Client: The target is a DNA-binding response regulator from Bacteroidota, and the binder is a 70-residue minibinder.

Target sequence: MELRCLVADDEPIARQIMENYLAQIPYLIHVGSCKDAFEVMQVLQTEQVDLLFLDINMPKLSGMGLLRSLAHRPEVIITTAYAEHAVESFELSVTDYLLKPFSMERFLQAVGKVQQKLAKPTTAMPSPSPTLAAPANSPNHLFVKVDKRIVRVELPELAYVEAYGNYIKLHLISAEVLLVGQTLSGFQEKLPDNFLQIHKSYLVNKDHIQSMEGNQLTVGQGTLPVGKSHQPAVHAALGLR

Starting binder, our first template: SEERERRLRRLLKAYAWYLLGDAPRASQWFELPPEDKRWVRDELEANPESRELGVRVYEEELEARRRAAQ

The two are predicted to dock like this:
Amino acid sequence: MELRCLVADDEPIARQIMENYLAQIPYLIHVGSCKDAFEVMQVLQTEQVDLLFLDINMPKLSGMGLLRSLAHRPEVIITTAYAEHAVESFELSVTDYLLKPFSMERFLQAVGKVQQKLAKPTTAMPSPSPTLAAPANSPNHLFVKVDKRIVRVELPELAYVEAYGNYIKLHLISAEVLLVGQTLSGFQEKLPDNFLQIHKSYLVNKDHIQSMEGNQLTVGQGTLPVGKSHQPAVHAALGLR
Amino acid sequence: SEERERRLRRLLKAYAWYLLGDAPRASQWFELPPEDKRWVRDELEANPESRELGVRVYEEELEARRRAAQ
């Protein structure tokens, strides 16, 4: 059974990688590749497409908005790096999700689900619901967007957060640094109570405070100033009254 | 041309780290001026040879990551 496949991804390397996978599989016929939703719509009007590989983080129009607009649509496999809209994909009854980077084995598993679905069109299985909301008091992780990627951050490994122009720097205990396009105050709202603001420019994980000397805190591998207005809260948090 | 290709290879390496989610080294892509990021994407869109190079660099970095994990 040949499947006519369309690839939609705004990153040229990601499109090429997918095209290379398709070229290795004789029953997958590559009919086109698209960098945005308008190109997808154009191809769907002019070509028979059985299977769409869709990155939902395309610019201007989300992949989810595209899927909602189709009167006749192909089977869909979402490709993603924990895309912002993954929870909405359940509502669109997509066949599978490919988390980048993925192996040929995982790729063939996803294609196999399309083949099964096309062989048994009356069998509708409820898709598992993706849950992207962080519980208020359970998981010790959150997801951040670094440029076009969504990255998982384990909160116990986050030592402190630094305001940095229009970005924040997430300083990990490993000395790794992530640049995230958020405000310090906006990010603080997502953090549990063990994160404390010590300065207008710094949030620290109290679990990684090693020492305080004068107006300076040692946190992970950094030495950070304590702002004058923040000193009472810092002393209270350390049990120093 | 050789200098242009050497520059492209360096930028593609940073781009590969970004695409692979290599958090420590992805900052080299993220911190590039927007015009440099746009130049790389435009070059990849326009030139199949540059796309082939980009895939090769990506695969080399992915394989290097796998070896370091062993």

Both the structures and the binding outcomes discussed here come from computation, not from experiment. The first mutant carries Y18L, in the binder's first helix. How does it fare?

Consultant: It underperforms the template in silico, so the template stays. Tyr18 of the binder hydrogen-bonds through its side chain to the backbone of target Lys148, through its own backbone to Arg149, and packs against both. Leu18 keeps no steady contact with the target. Binder residues Arg51 and Glu52 pick up contacts with target Gln16, but the prediction still falls. A likely reason is that leucine has no hydroxyl with which to replace the side-chain hydrogen bond.

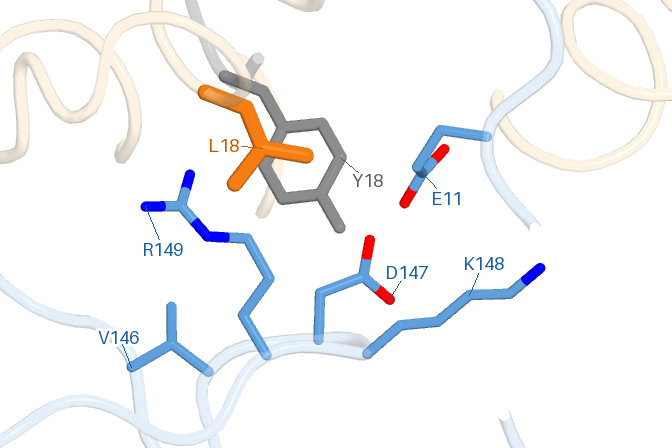
Y18L, with the old side chain in gray, the new one in orange and target residues, including Lys148 and Arg149, in blue. The close-ups each come from a single predicted structure, whose polar contacts are dashed; the discussion ignores those that don't recur across predictions.

Client: Next are A23N, in a loop, and K37P, in the third helix, made together. What happens?

Consultant: A predicted loss, and the template is kept. Ala23 only grazes target Glu176, and Asn23 holds no steady contact. Lys37 forms a salt bridge with target Asp147, which Pro37 cannot form because it carries no charge. The whole pose also shifts, and binder Tyr15 stops packing on target Glu11. With two substitutions at once, the loss can't be assigned to either one.

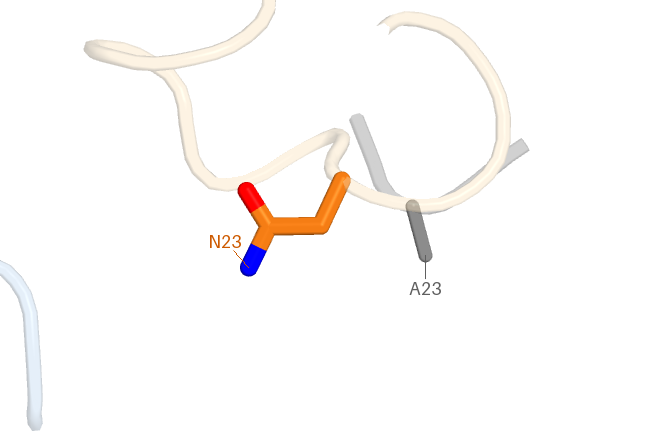
A23N, with the old binder laid onto the new pose; no target residue is close enough to be drawn.

Client: What does E45F do, also in the third helix?

Consultant: This mutant falls far below the template in silico and is not carried forward. Glu45 packs on target Pro12 and forms a salt bridge with target Arg15. With Phe45 the model no longer settles on a trustworthy placement, so there are no new contacts to read. Phenylalanine is uncharged and can't pair with Arg15, which probably contributes.

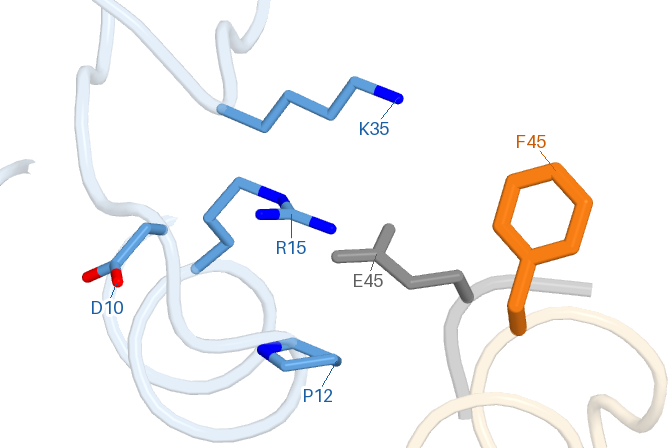
E45F, shown with target residues Asp10, Pro12, Arg15 and Lys35.

Client: Now a pair: Y15Q in the first helix and L44S in the third. Both replace large side chains with more polar ones. Better or worse?

Consultant: Better: the double mutant outperforms in silico and becomes the new template. Tyr15 hydrogen-bonds to target Glu11 and packs on Glu11 and Ile13; Gln15 keeps only the hydrogen bond. Ser44 still packs on Pro12 and Ile13, as Leu44 does. The pose shifts, with binder Arg41 now packing on Glu11 and Arg51 on Ile13 and Gln16. Those added contacts may account for the gain, but the share of each substitution is unknown.

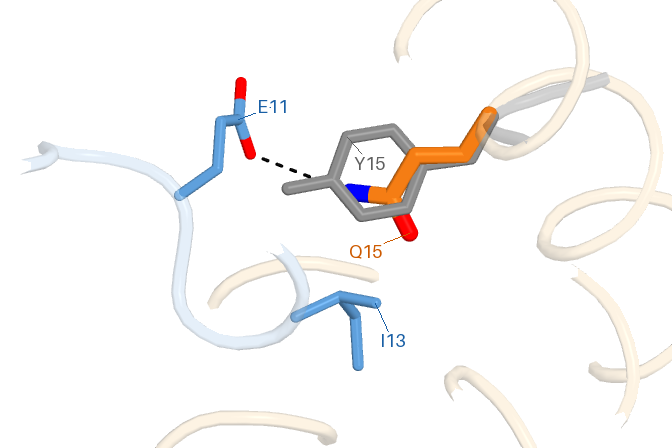
Y15Q, with the old binder laid onto the new pose, beside target residues Glu11 and Ile13.

Client: On that new template, how do Y18M and R41Y do together?

Consultant: They underperform it, and it stays in place. In this pose Tyr18 packs on target Tyr82 and hydrogen-bonds to it through its own backbone; Met18 merely brushes Glu11 and Tyr82. Arg41 has a salt bridge with Glu11. Tyr41 packs there and on Pro12 and makes a hydrogen bond, but being neutral it can't keep the salt bridge. Glu52 gains contacts with Gln16 while Arg51 loses its packing on Ile13. Either substitution could be behind the predicted loss.

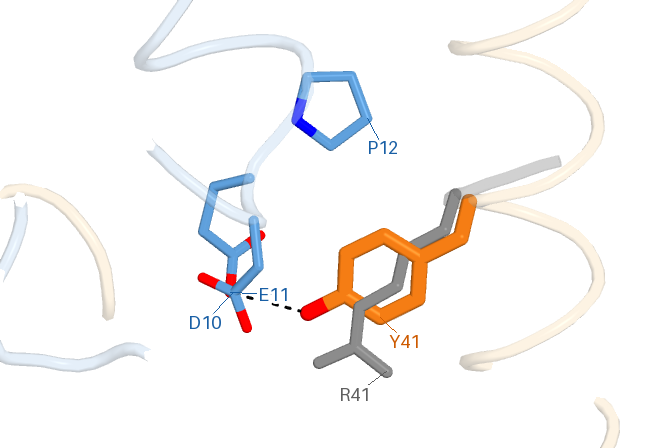
R41Y, with the old binder laid onto the new pose, beside target residues Asp10, Glu11 and Pro12.

Client: And Y18L combined with R51H, which lies in the fourth helix?

Consultant: A large predicted loss, so the template is unchanged. Tyr18 has its contacts with Tyr82, while Arg51 packs on Pro12, Ile13 and Gln16 and hydrogen-bonds to Gln16. In the mutant the model can't place the binder reliably, so neither Leu18 nor His51 has contacts worth interpreting. Histidine is shorter than arginine and may not reach as much of that surface, but the two effects can't be separated.

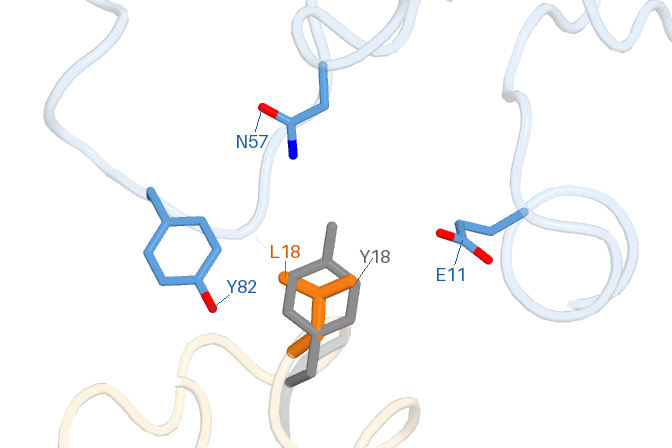
Y18L on the second template, shown with target residues Glu11, Asn57 and Tyr82.

Client: What about A69G, near the end of the fourth helix?

Consultant: It ranks level with the template, which is retained. Neither Ala69 nor Gly69 has a steady contact with the target, so a flat result is unsurprising.

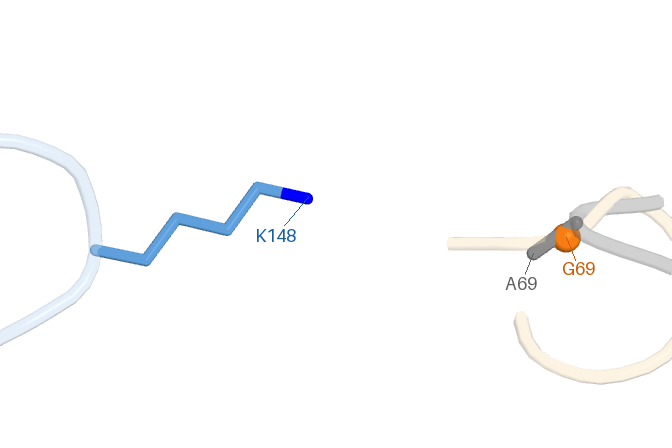
A69G, shown with target residue Lys148.

Client: F30R puts a charged side chain in place of an aromatic one in the second helix. What is the outcome?

Consultant: It outperforms in silico, and the mutant becomes the template. Phe30 packs on target Tyr82, whereas Arg30 hydrogen-bonds to that same residue. As this is a single substitution, the predicted gain belongs to it. Arginine can form a hydrogen bond that phenylalanine's side chain can't, which plausibly suits the polar hydroxyl of a tyrosine.

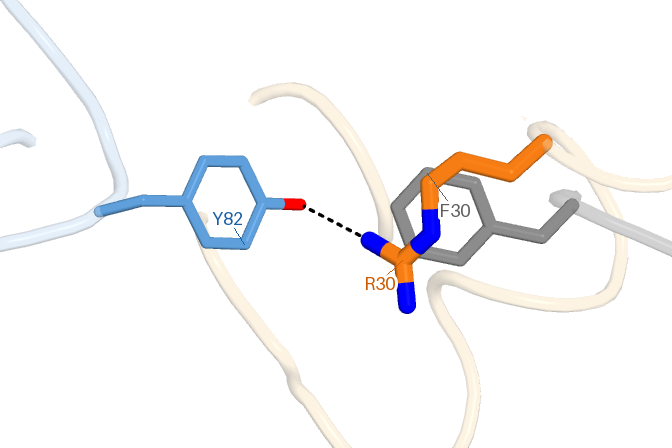
F30R, shown with target residue Tyr82.

Client: Does A64R, in the fourth helix, change anything?

Consultant: Not noticeably: it is on par with the template, which stays. Ala64 has no steady contact with the target and neither does Arg64, so the added charge finds no partner there.

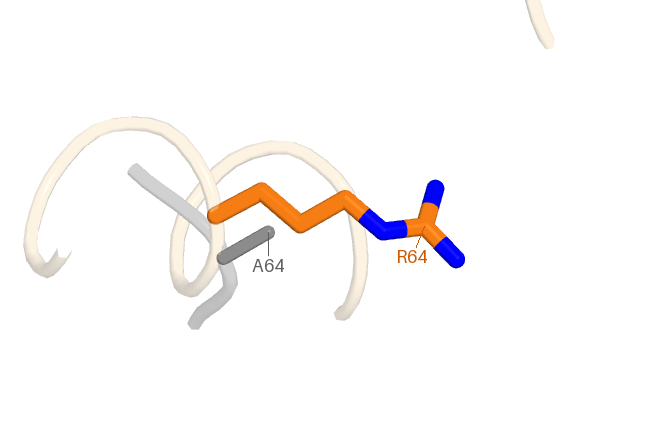
A64R; no target residue is close enough to be drawn.

Client: E31A removes a charge right next to Arg30. Does that matter?

Consultant: Hardly, by the prediction; the mutant equals the template and is not adopted. Residue 31 lacks a steady target contact before and after. Ser44 gains packing on target Ile13, without a visible benefit.

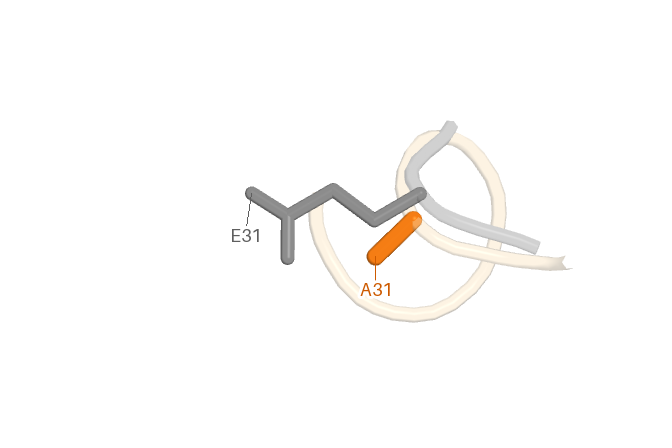
E31A, with the old binder laid onto the new pose; no target residue is close enough to be drawn.

Client: Two acidic residues go into the loop next, A23E and P24E. What do they do?

Consultant: The outcome is again a tie, and the template holds. Ala23 and Pro24 make no steady contact with the target. Glu23 now packs on Tyr82, while Glu24 touches nothing. The extra packing brings no predicted gain, and the contacts don't say why.

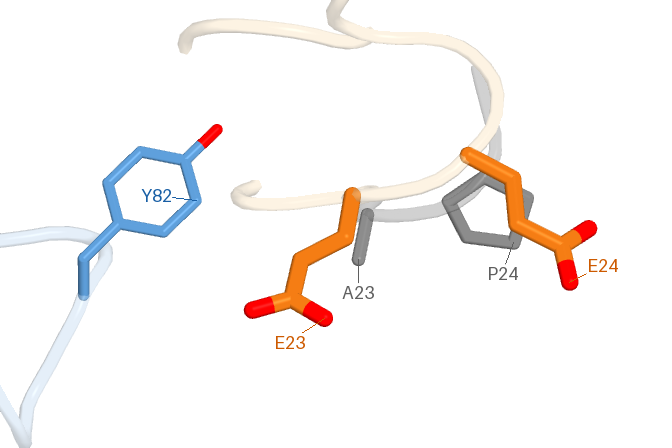
A23E and P24E, shown with target residue Tyr82.

Client: And A23E alone?

Consultant: It too performs like the template, which remains. Here Glu23 both packs on Tyr82 and hydrogen-bonds to it, starting from an alanine with no steady contact. Since Tyr82 is already engaged by Tyr18 and Arg30, one more partner may add little.

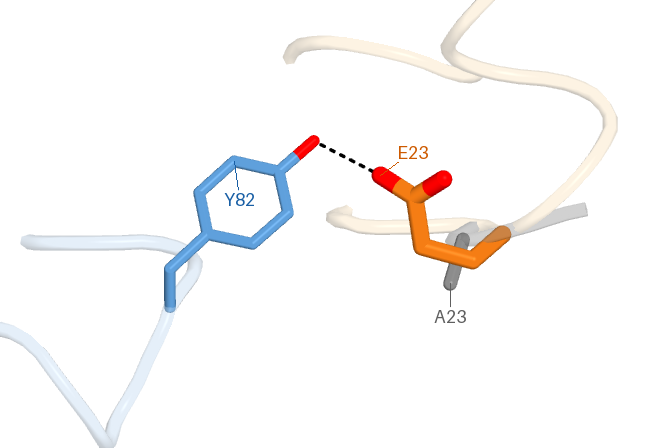
A23E on its own, shown with target residue Tyr82.

Client: E5R reverses a charge near the start of the first helix. How does it rank?

Consultant: Far below the template, which is kept. Glu5 has no steady contact with the target, yet with Arg5 the model loses any dependable pose. The contacts don't explain this; an effect within the binder itself is possible but not shown.

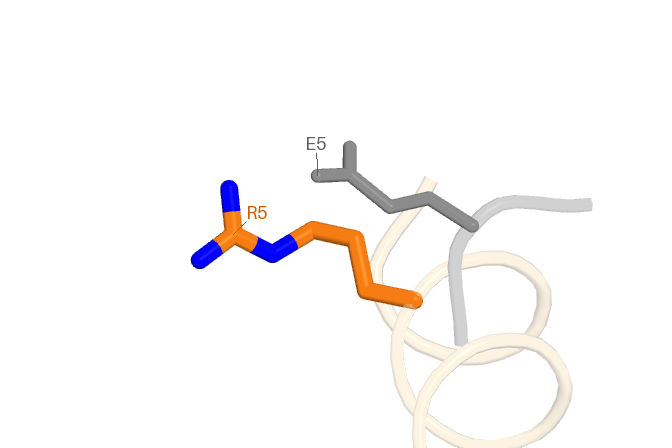
E5R, with the mutant laid onto the template's pose; no target residue is close enough to be drawn.

Client: What do Y18R and L19V do together in the first helix?

Consultant: They bring a large predicted loss, and the template stands. Tyr18 gives up its contacts with Tyr82, and Arg18 instead packs on Glu11 and forms a salt bridge with it. Leu19 packs on Glu11 and Ile13, but Val19 only skims Ala14, Ala81 and Lys100. Gln15 gains packing on Ile13, and Arg51 trades Ile13 for Pro12. Valine's smaller side chain may fill the site less well, though the pair can't be untangled. The new salt bridge clearly doesn't rescue the mutant.

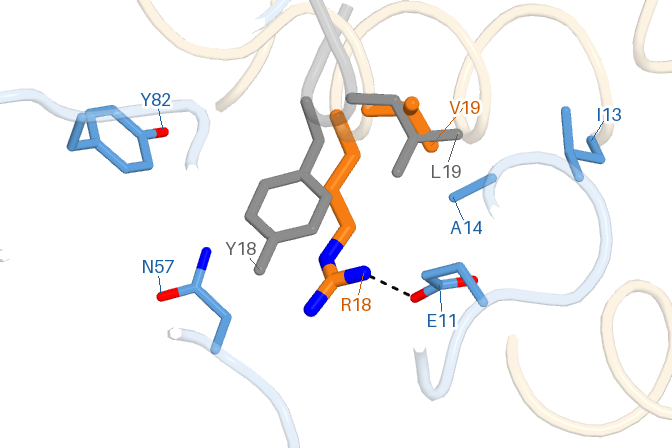
Y18R and L19V, shown with target residues Glu11, Ile13, Ala14, Asn57 and Tyr82.

Client: Then R41Q in the third helix with Y58R in the fourth?

Consultant: This mutant underperforms in silico, leaving the template as it is. Arg41 packs on Glu11 and Pro12 and has a salt bridge with Glu11; Gln41 retains just a hydrogen bond to Glu11. Tyr58 packs on target Ile17, and so does Arg58. The lost charge pairing at 41 is a reasonable suspect, but the substitution at 58 can't be cleared.

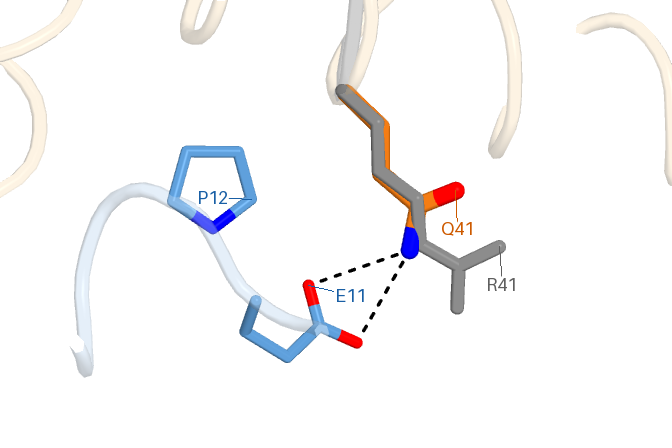
R41Q, with the old binder laid onto the new pose, beside target residues Glu11 and Pro12.

Client: L19F and L20I both keep the side chains hydrophobic. Does that preserve the ranking?

Consultant: No, the prediction is worse, and the template is retained. Phe19 keeps Leu19's packing on Glu11 and Ile13 and adds Ala14; Ile20 still packs on Pro101, as Leu20 does. The losses lie elsewhere: Arg51 gives up Ile13 and its hydrogen bond to Gln16, and Val55 leaves Ile17. Arg51 gains Pro12 and Ser44 gains Ile13. The bulkier phenylalanine may push neighbors aside, but the two substitutions aren't separated.

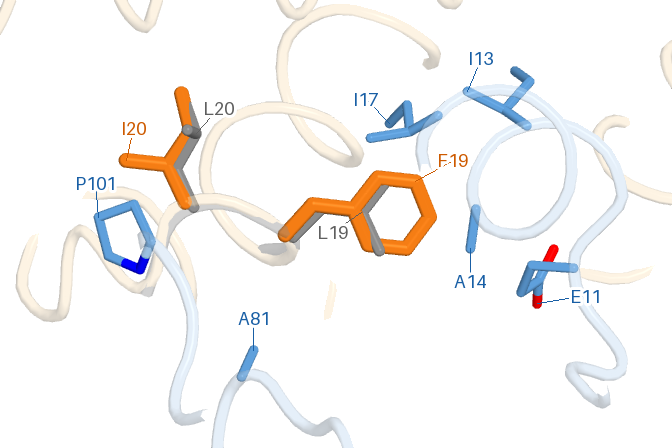
L19F and L20I, with the old binder laid onto the new pose, beside target residues including Glu11, Ile13, Ala14 and Pro101.

Client: Would Q15R make more of Glu11?

Consultant: It does on paper, yet it ranks far below the template, which stays. Gln15 hydrogen-bonds to Glu11; Arg15 of the binder packs on Glu11 and forms a salt bridge. Meanwhile Arg51 loses its packing on Ile13. That seems a small cost for so large a predicted loss, so the contacts don't fully explain it.

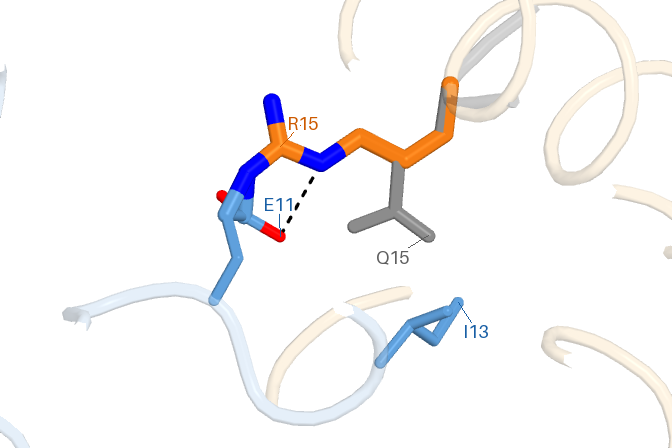
Q15R, shown with target residues Glu11 and Ile13.

Client: And Y58E, on its own?

Consultant: A large predicted loss, with the template unchanged. Tyr58 packs on Ile17, but with Glu58 the model finds no pose it can stand behind. A negative charge is a poor match for a hydrophobic isoleucine, which probably plays a part.

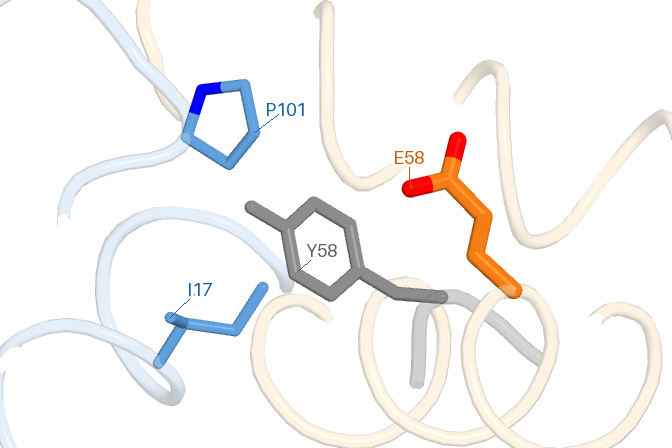
Y58E, with the mutant laid onto the template's pose, beside target residues Ile17 and Pro101.

Client: Which design stands as the overall best?

Consultant: The one carrying Y15Q, L44S and F30R, which far outperforms the starting binder in silico.

Final binder: SEERERRLRRLLKAQAWYLLGDAPRASQWRELPPEDKRWVRDESEANPESRELGVRVYEEELEARRRAAQ

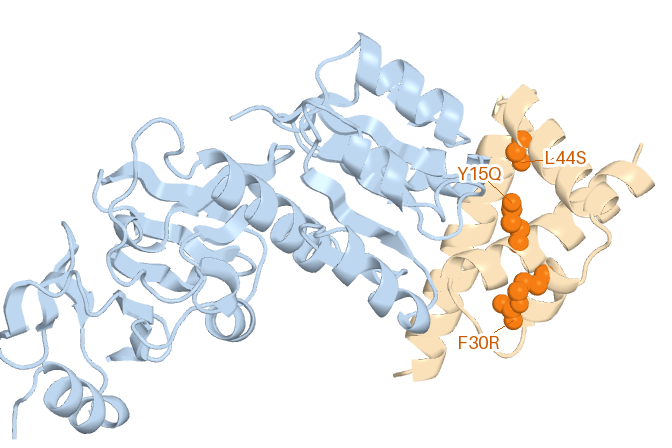
The whole final complex, with the target in pale blue, the binder in pale orange and the side chains that differ from the start as orange spheres.

Client: So what does this target want from a binder?

Consultant: The predictions favor matching each patch with its own chemistry. Target Glu11 calls for Arg41, with Gln15 as a neutral hydrogen-bonding neighbor; a second arginine at 15 is strongly disfavored. Target Arg15 wants an acid, Glu45. Tyr82 is met by Tyr18 and Arg30, and every replacement tried at 18 ranks lower, though only Y18L on the starting design was tested alone.

Around Ile13 and Ile17, the predictions favor keeping Leu19, Val55 and Tyr58. A glutamate at 58 is clearly disfavored, while the evidence on 19 comes only from paired substitutions. Arg51 serves Ile13 and Gln16, and its one replacement also came in a pair. Leu20, Leu62 and Arg65 pack on Pro101; 62 and 65 are untested. Ser44 is acceptable beside Pro12, but its own contribution is unknown.

Avoid trading a working contact for a new salt bridge on the assumption that charge always pays. Positions 23, 31, 64 and 69 tolerate the changes tried without a predicted gain, but lack of contact is no guarantee of freedom: E5R is heavily disfavored.